Shaping a minibinder against a bacterial Rieske domain

A tryptophan sat in a loop of the target, a bacterial Rieske domain-containing protein, between a proline and a histidine. The site around it also offered two phenylalanines, a valine, an arginine and several glycines.

Target sequence: MTSSHSVRSTPTSHVVGRVDDLPPGSSTFVPVGKFGVGVYNVGGEFRAVTNYCPHRGGPLCVGRRYPVIEPSEPYQFEVSGEDEILKCPWHGWEFDLRDGVSEVGTKRIRMHRVRVEDGLVILEGV

Starting binder, 63 residues: QNERSLYLQILYSLRYILDELKSGEKLDYVPEFVQYVRPYIDRMDDPAYRRELRRLADEIMRQ

Predicted structure:
Amino acid sequence: MTSSHSVRSTPTSHVVGRVDDLPPGSSTFVPVGKFGVGVYNVGGEFRAVTNYCPHRGGPLCVGRRYPVIEPSEPYQFEVSGEDEILKCPWHGWEFDLRDGVSEVGTKRIRMHRVRVEDGLVILEGV
Amino acid sequence: QNERSLYLQILYSLRYILDELKSGEKLDYVPEFVQYVRPYIDRMDDPAYRRELRRLADEIMRQ
Repeated sequence: MTSSHSVRSTPTSHVVGRVDDLPPGSSTFVPVGKFGVGVYNVGGEFRAVTNYCPHRGGPLCVGRRYPVIEPSEPYQFEVSGEDEILKCPWHGWEFDLRDGVSEVGTKRIRMHRVRVEDGLVILEGV
Repeated sequence: QNERSLYLQILYSLRYILDELKSGEKLDYVPEFVQYVRPYIDRMDDPAYRRELRRLADEIMRQ
């Protein structure tokens, strides 16, 4: 019998739900860890973040989401359509769910690995 | 987002806030946050969810 000694191969894996129940633009909350984890489907890619704002500890995952607005043609702007910016409700700090980085600085939200296996979304490392 | 997921999201947020306040920490926007979530709490169908979240919100406001 081959045993695994990785923390990731034991109770740190959590079934979040089925992929079909978590379409692009959706999110759900997983009650694990001290703060809980929000799991977001951003344009078909899952992102998991701890419900903790690195600014001053606000409940990040209660925050609203917004698209990125980018220039495209002269005097025109393009909206990303994925609503990938998560804005903390306390002081309004914004974080890009694709990489966890703040719009205004180098602060980074705590992100976790998410994998899809057999149609299930699985949160790891929490 | 289904009602259980919303319940857990608010529950974890309120528990964190209450724990920090009881430890003596200063937190900004606490009354505003509680006021923000109360309509969502009050609209929940499950009375156990409403009761627990209301209890935490009320306790936070007493700090």

All structures and binding effects described here were computed, and none was measured. The binder's first helix lay along the target's Phe29, Pro31 and Phe35, while a loop and the second helix reached the target's Trp90, His91 and Val62. Each variant was made from the best design so far, the baseline, and compared with it. Changed residues always belong to the binder, and their contact partners to the target.

The first variant changed Leu8 to Tyr and Tyr12 to Arg in the first helix. Both original residues touched Phe29 and Pro31, and Tyr12 also met Lys34, Phe35 and Gly36 and hydrogen-bonded to the Pro31 backbone. The pair was predicted to be deleterious. No reliable pose emerged; added bulk or charge may have suited this largely nonpolar patch poorly.

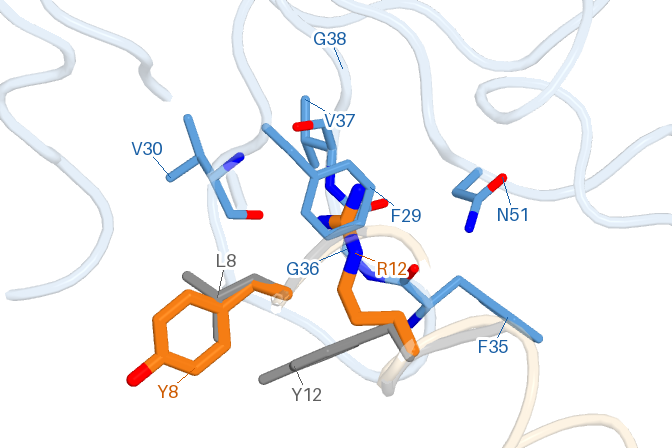
Leu8 to Tyr and Tyr12 to Arg near the target's Phe29 and Phe35, with old side chains gray, new ones orange and target residues blue. Throughout, dashed lines are the polar contacts of just the one model drawn; the discussion ignores those that don't recur across predictions.

Leu8 to Ile came next, with Asp28 to Asn in the loop. Leu8 rested on Phe29 and Pro31, while Asp28 formed a salt bridge with Arg56 and a hydrogen bond with His91. This too was predicted to be deleterious, and the pose was uncertain. Asparagine lacks the charge for a salt bridge, though either change could have been responsible.

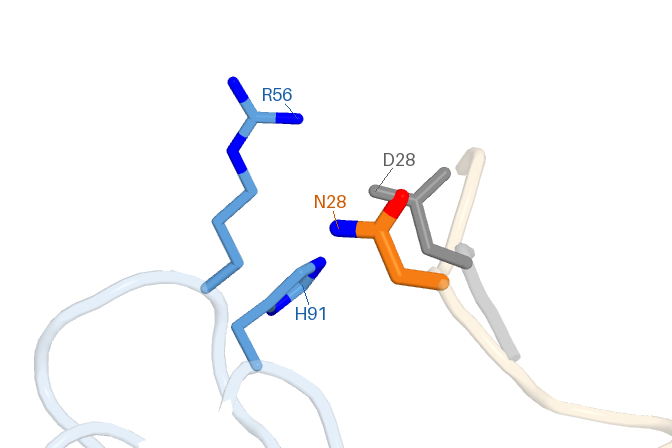
Asp28 to Asn beside the target's Arg56 and His91.

Another variant combined Leu8 to Asn, at the same contact, with Tyr36 to His, where the second helix touched Val62. The prediction was deleterious, with no dependable placement of the binder. Both changes put smaller, more polar groups against nonpolar partners, a plausible cost.

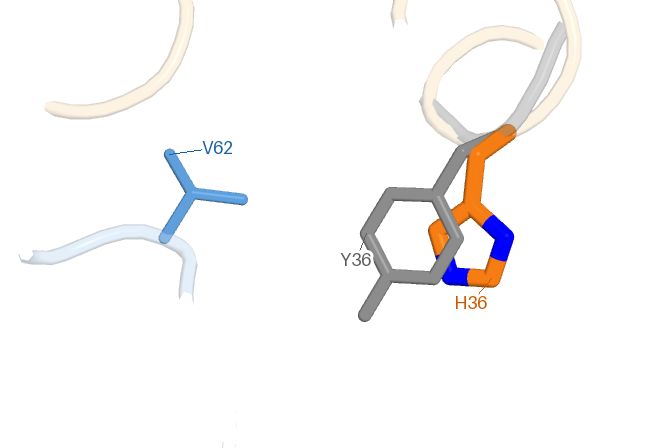
Tyr36 to His beside the target's Val62.

Gln9 to Tyr and Ser13 to Tyr altered neighbouring turns of the first helix. Gln9 touched Phe29 and Val62 and hydrogen-bonded to the Cys61 backbone; Ser13 hydrogen-bonded to Asn51 and touched Pro59. Together they were predicted to be deleterious. The pose could not be trusted, perhaps because two large rings crowded the helix away from the target.

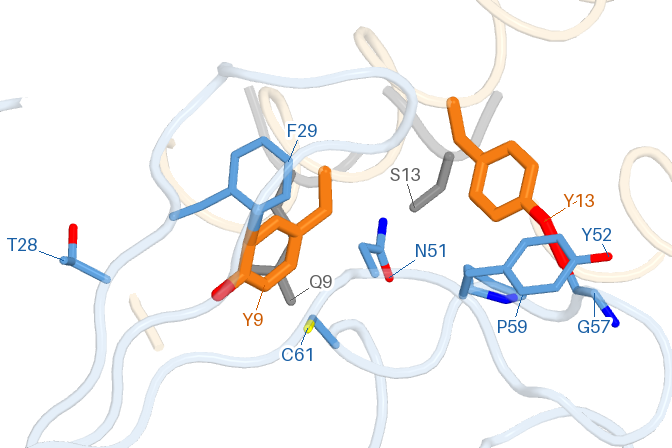
Gln9 to Tyr and Ser13 to Tyr near the target's Phe29, Asn51, Pro59 and Cys61.

Tyr16 to Asp replaced a first-helix ring lying against Phe35, Tyr52 and Gly57. The change was predicted to be deleterious and left the binder without a clear pose. A short, charged side chain probably could not cover that aromatic surface.

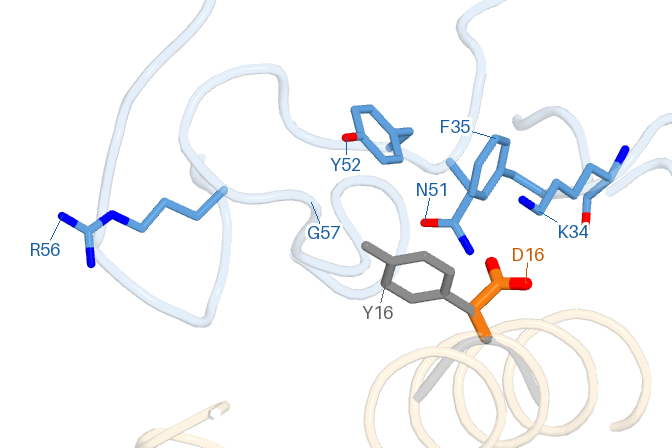
Tyr16 to Asp near the target's Phe35, Tyr52 and Gly57.

Tyr36 to Glu returned to the second helix's contact with Val62. A deleterious effect was predicted, again without a reliable pose. A carboxylate is costly to bury beside a hydrocarbon side chain, which may explain it.

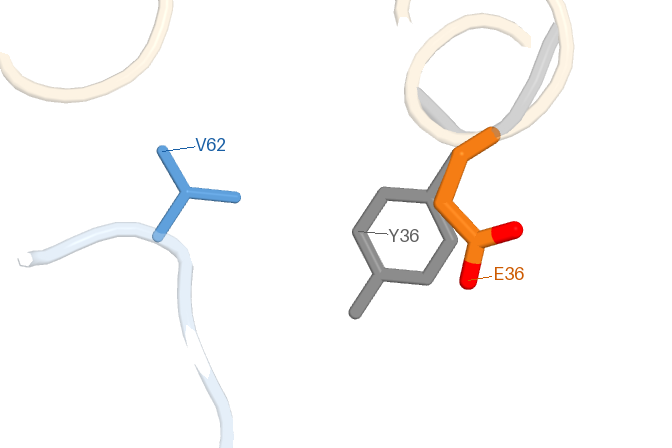
Tyr36 to Glu beside the target's Val62.

Leu27 to Val shortened a loop residue that leaned on Trp90. This was predicted to be neutral, and the starting design remained the baseline. Valine kept the nonpolar character, but the pose was too uncertain to show whether it kept the contact.

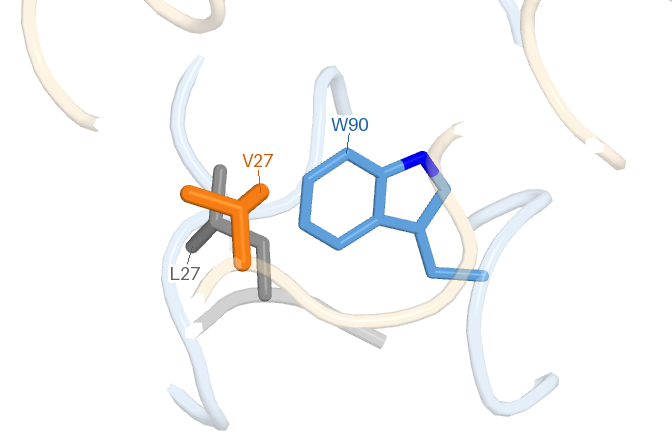
Leu27 to Val beside the target's Trp90.

Gln9 to Pro replaced the side chain that touched Phe29 and Val62 and bonded to the Cys61 backbone. It was predicted to be strongly beneficial and became the baseline. Pro9 nestled against Phe29, Cys61 and Val62, its backbone hydrogen-bonded to Asn51, and the binder's Ile10 now reached Val62. The binder's Ser5 lost its hydrogen bonds to Thr28 and Phe29, and Tyr12 left Gly36. Proline usually disrupts helices but is better tolerated near their start, and its compact ring probably let this helix sit closer to the target.

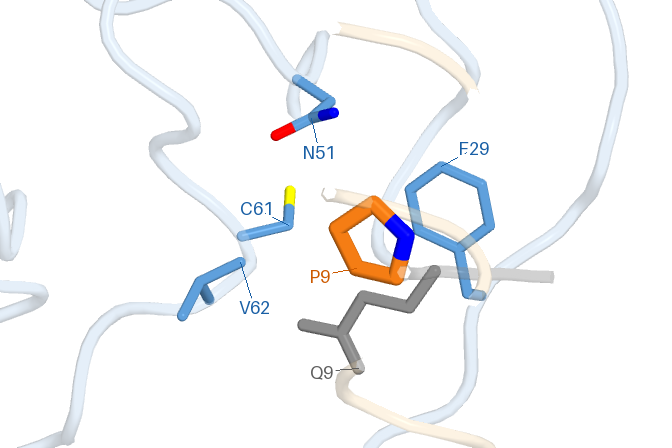
Gln9 to Pro among the target's Phe29, Asn51, Cys61 and Val62.

On that baseline, Leu8 to Met was paired with Phe33 to Tyr. Leu8 now touched only Phe29, while Phe33, in the second helix, lay against Gly58, Pro59 and Trp90. The combination was predicted to be deleterious. Met8 added Pro31, and the binder's Asp28 gained hydrogen bonds to Trp90 and His91, but Tyr33 traded Gly58 and Trp90 for Pro89, and the binder's Ser13 lost its bond to Asn51. The added hydroxyl may have displaced the ring, although its effect was not isolated.

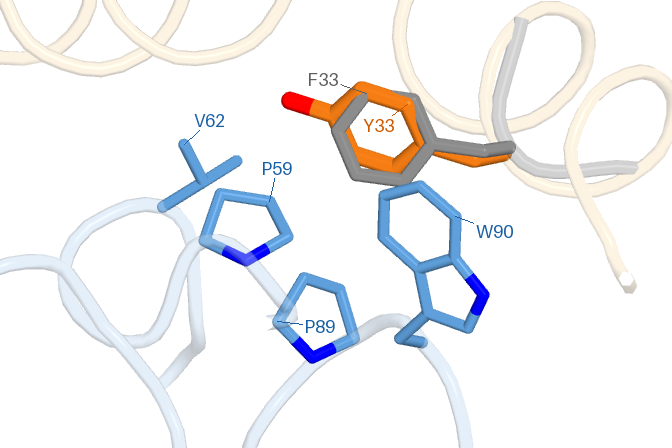
Phe33 to Tyr near the target's Pro59, Pro89 and Trp90.

Ile10 to Thr and Glu20 to Asn both fell in the first helix, where Ile10 rested on Val62 and Glu20 grazed Lys34. These were predicted to be deleterious. Thr10 hardly reached Val62 and Asn20 had no lasting partner, although the binder's Glu32 gained contact with Trp90. Reduced nonpolar cover for Val62 was one likely cost.

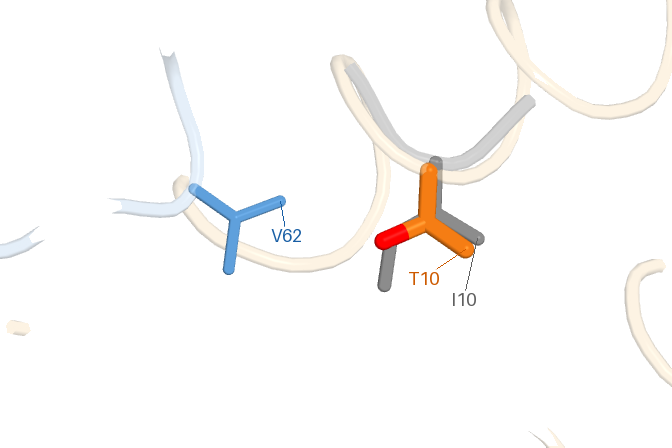
Ile10 to Thr beside the target's Val62.

Pro9 to Tyr exchanged the residue set among Phe29, Cys61 and Val62, with its backbone bond to Asn51. The predicted effect was strongly deleterious, and no credible pose remained. The space that accepted proline was probably too tight for tyrosine.

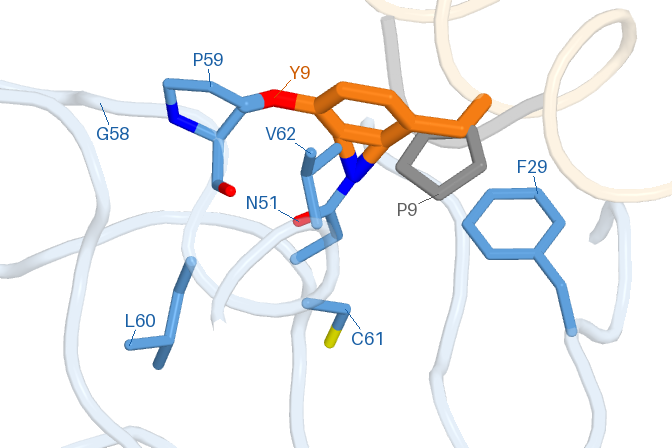
Pro9 to Tyr among the target's Phe29, Asn51, Cys61 and Val62.

Leu8 to Phe offered an aromatic ring where leucine touched Phe29. It was predicted to be deleterious. Phe8 still met Phe29, while the binder's Tyr12 gained Gly36 and its Glu32 gained Trp90, so the contacts did not explain the result.

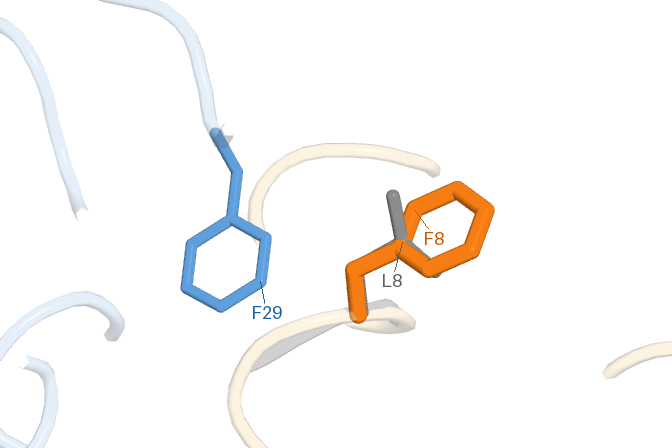
Leu8 to Phe beside the target's Phe29.

In the second helix, Glu32 to Leu accompanied Phe33 to Leu. Glu32 only brushed Trp90, whereas Phe33 spanned Gly58, Pro59 and Trp90. The variant was predicted to be deleterious. Leu32 remained marginal, and Leu33 kept Trp90 alone. A flat ring may cover the glycine and proline better than a branched chain.

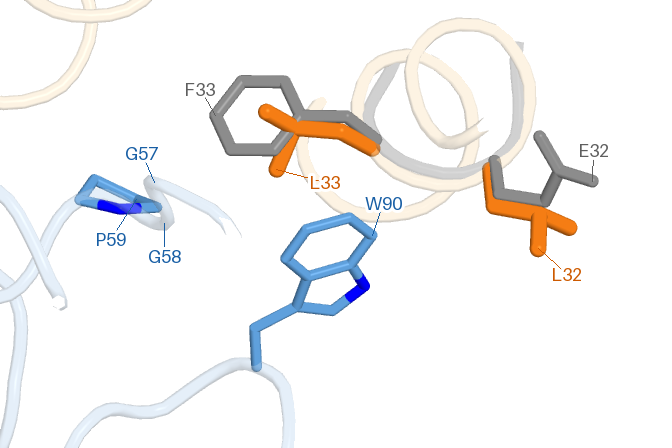
Glu32 to Leu and Phe33 to Leu near the target's Gly58, Pro59 and Trp90.

Tyr12 to Trp was tested with Glu32 to Asp. Tyr12 touched Phe29, Pro31 and Phe35 and bonded to the Pro31 backbone; Glu32 skimmed Trp90. The prediction was neutral, leaving the baseline in place. Trp12 kept those three partners, added Gly36 and bonded to the Gly33 backbone instead, while Asp32 stayed peripheral. Either aromatic hydrogen-bond donor seemed to suit this patch.

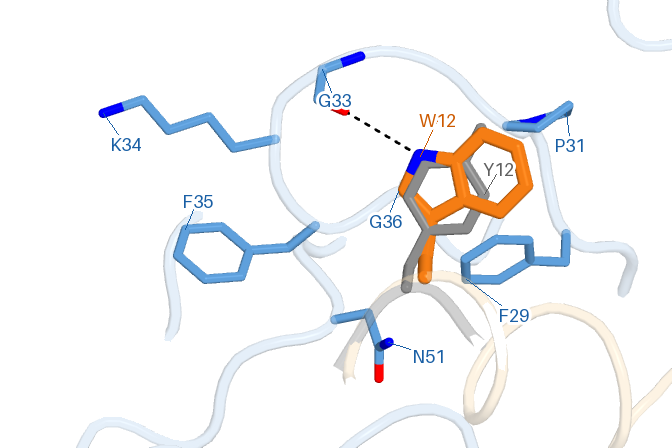
Tyr12 to Trp near the target's Phe29, Pro31, Gly33 and Phe35.

Leu8 to Ile was then made alone, at the contact with Phe29. It was predicted to be strongly deleterious, and the pose became unreliable. The two residues are isomers, so shape probably mattered: isoleucine branches nearer the backbone and may have fitted poorly there.

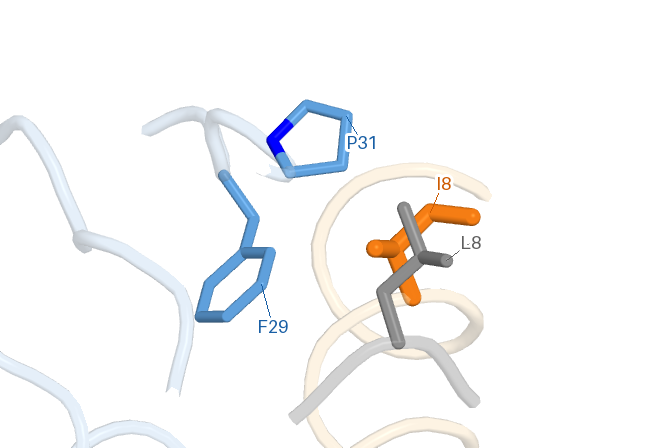
Leu8 to Ile near the target's Phe29 and Pro31.

Leu6 to Ile and Tyr40 to Phe altered one residue in each helix, both touching Val62. The pair was predicted to be beneficial and was carried forward as the baseline. Ile6 kept its contact, while Phe40 only just reached the valine. Removing a hydroxyl may have suited these nonpolar surroundings, but the contacts gave no clear explanation, and neither change could be credited alone.

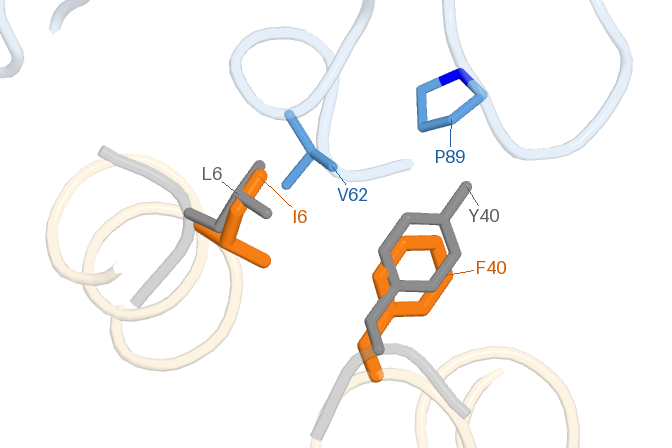
Leu6 to Ile and Tyr40 to Phe near the target's Val62 and Pro89.

Ile6 to Leu, a reversal at Val62, came with Tyr29 to Lys, where the second helix rested on Trp90. This was predicted to be strongly deleterious. The binder shifted, Leu6 lost steady contact, and Lys29 met Trp90 and His91, its backbone bonding to Trp90. Despite other new contacts, the binder's Pro9 left Val62 and its Tyr36 lost Trp90 and a bond to the Pro89 backbone. The shift probably cost more than it gained.

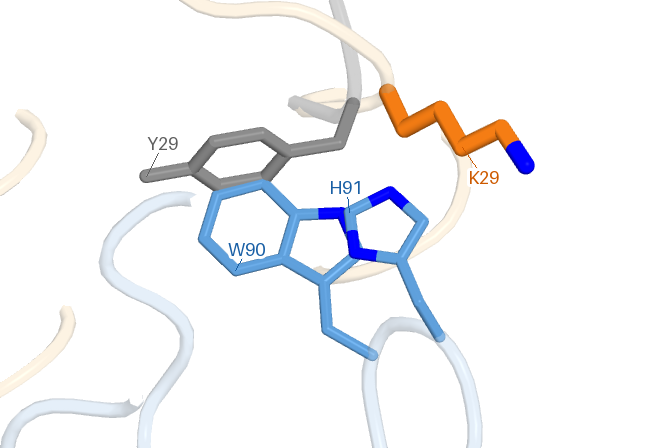
Tyr29 to Lys beside the target's Trp90 and His91.

Ser5 to Thr was combined with Pro9 to Gln. Ser5 lay just within reach of Cys61, while Pro9 held Phe29, Cys61, Val62 and the bond to Asn51. A strongly deleterious effect was predicted. In a shifted pose, Thr5 touched Thr28, Gln9 retained only Phe29, and the binder's Ile10 lost Val62. Losing proline was the likely cause, given its earlier effect alone.

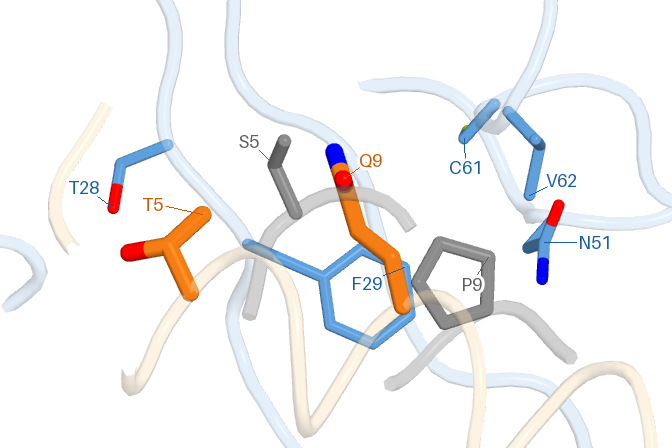
Ser5 to Thr and Pro9 to Gln near the target's Thr28, Phe29, Cys61 and Val62.

Ser5 to Leu was made with Val37 to Ala. Ser5 grazed Cys61, and Val37, in the second helix, had no steady partner. The changes were predicted to be strongly beneficial, and both were kept. Leu5 lay against Thr28 and Ala37 against Trp90. The binder's Tyr29 moved from Trp90 to Gly57, its Phe33 also gained Gly57, and its Glu32 bonded to His91, while Tyr12 lost Phe29 and Tyr36 its bond to Pro89. Leucine may have added nonpolar cover and alanine allowed a closer approach, but their shares were not separated.

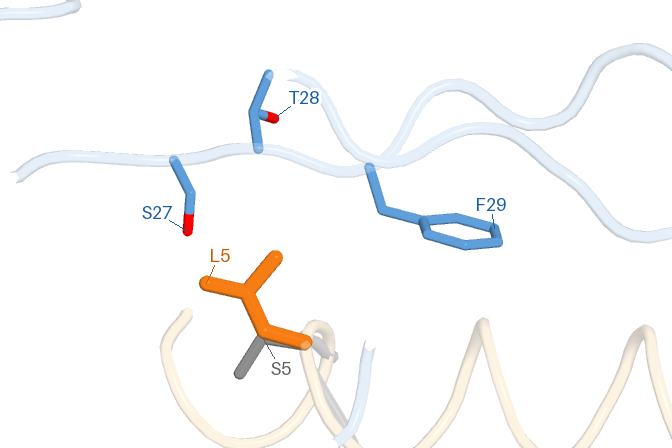
Ser5 to Leu near the target's Ser27, Thr28 and Phe29.

That variant was the best overall, with a confidently modelled interface and far better predicted binding than the start. It carried Ser5 to Leu, Leu6 to Ile, Gln9 to Pro, Val37 to Ala and Tyr40 to Phe.

Final binder: QNERLIYLPILYSLRYILDELKSGEKLDYVPEFVQYARPFIDRMDDPAYRRELRRLADEIMRQ

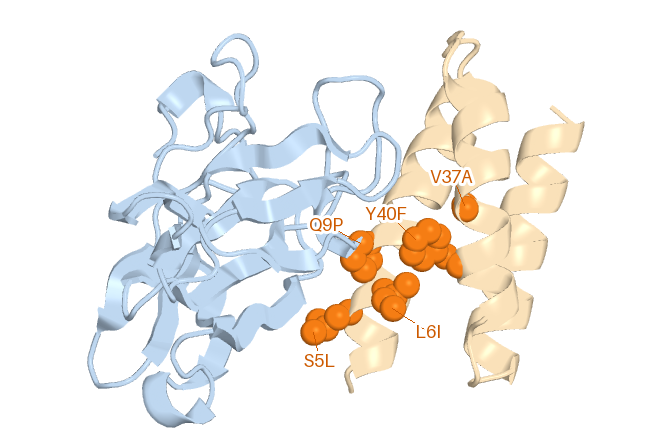
The final complex, with the target pale blue, the binder pale orange and side chains that differ from the start as orange spheres.

Along the binder's first helix, the predictions favored proline at position 9, against the target's Phe29, Cys61 and Val62, flanked by leucine at 8 and a nonpolar residue at 10. They favored aromatics at 12 and 16 for the target's Phe35, and retained a small hydrogen-bonding serine at 13 for Asn51. Leucine at 5 and isoleucine at 6 were supported only in paired changes.

Around the target's Trp90, the favored arrangement was phenylalanine at binder position 33, tyrosine at 36, alanine at 37 and phenylalanine at 40. The binder's Tyr29 lay against the target's Arg56 and Gly57, and acidic residues at 28 and 32 formed salt bridges with Arg56, though these roles were not tested singly. The predictions argued against bulk at position 9, isoleucine or phenylalanine at 8, and negative charge in place of the rings at 16 and 36.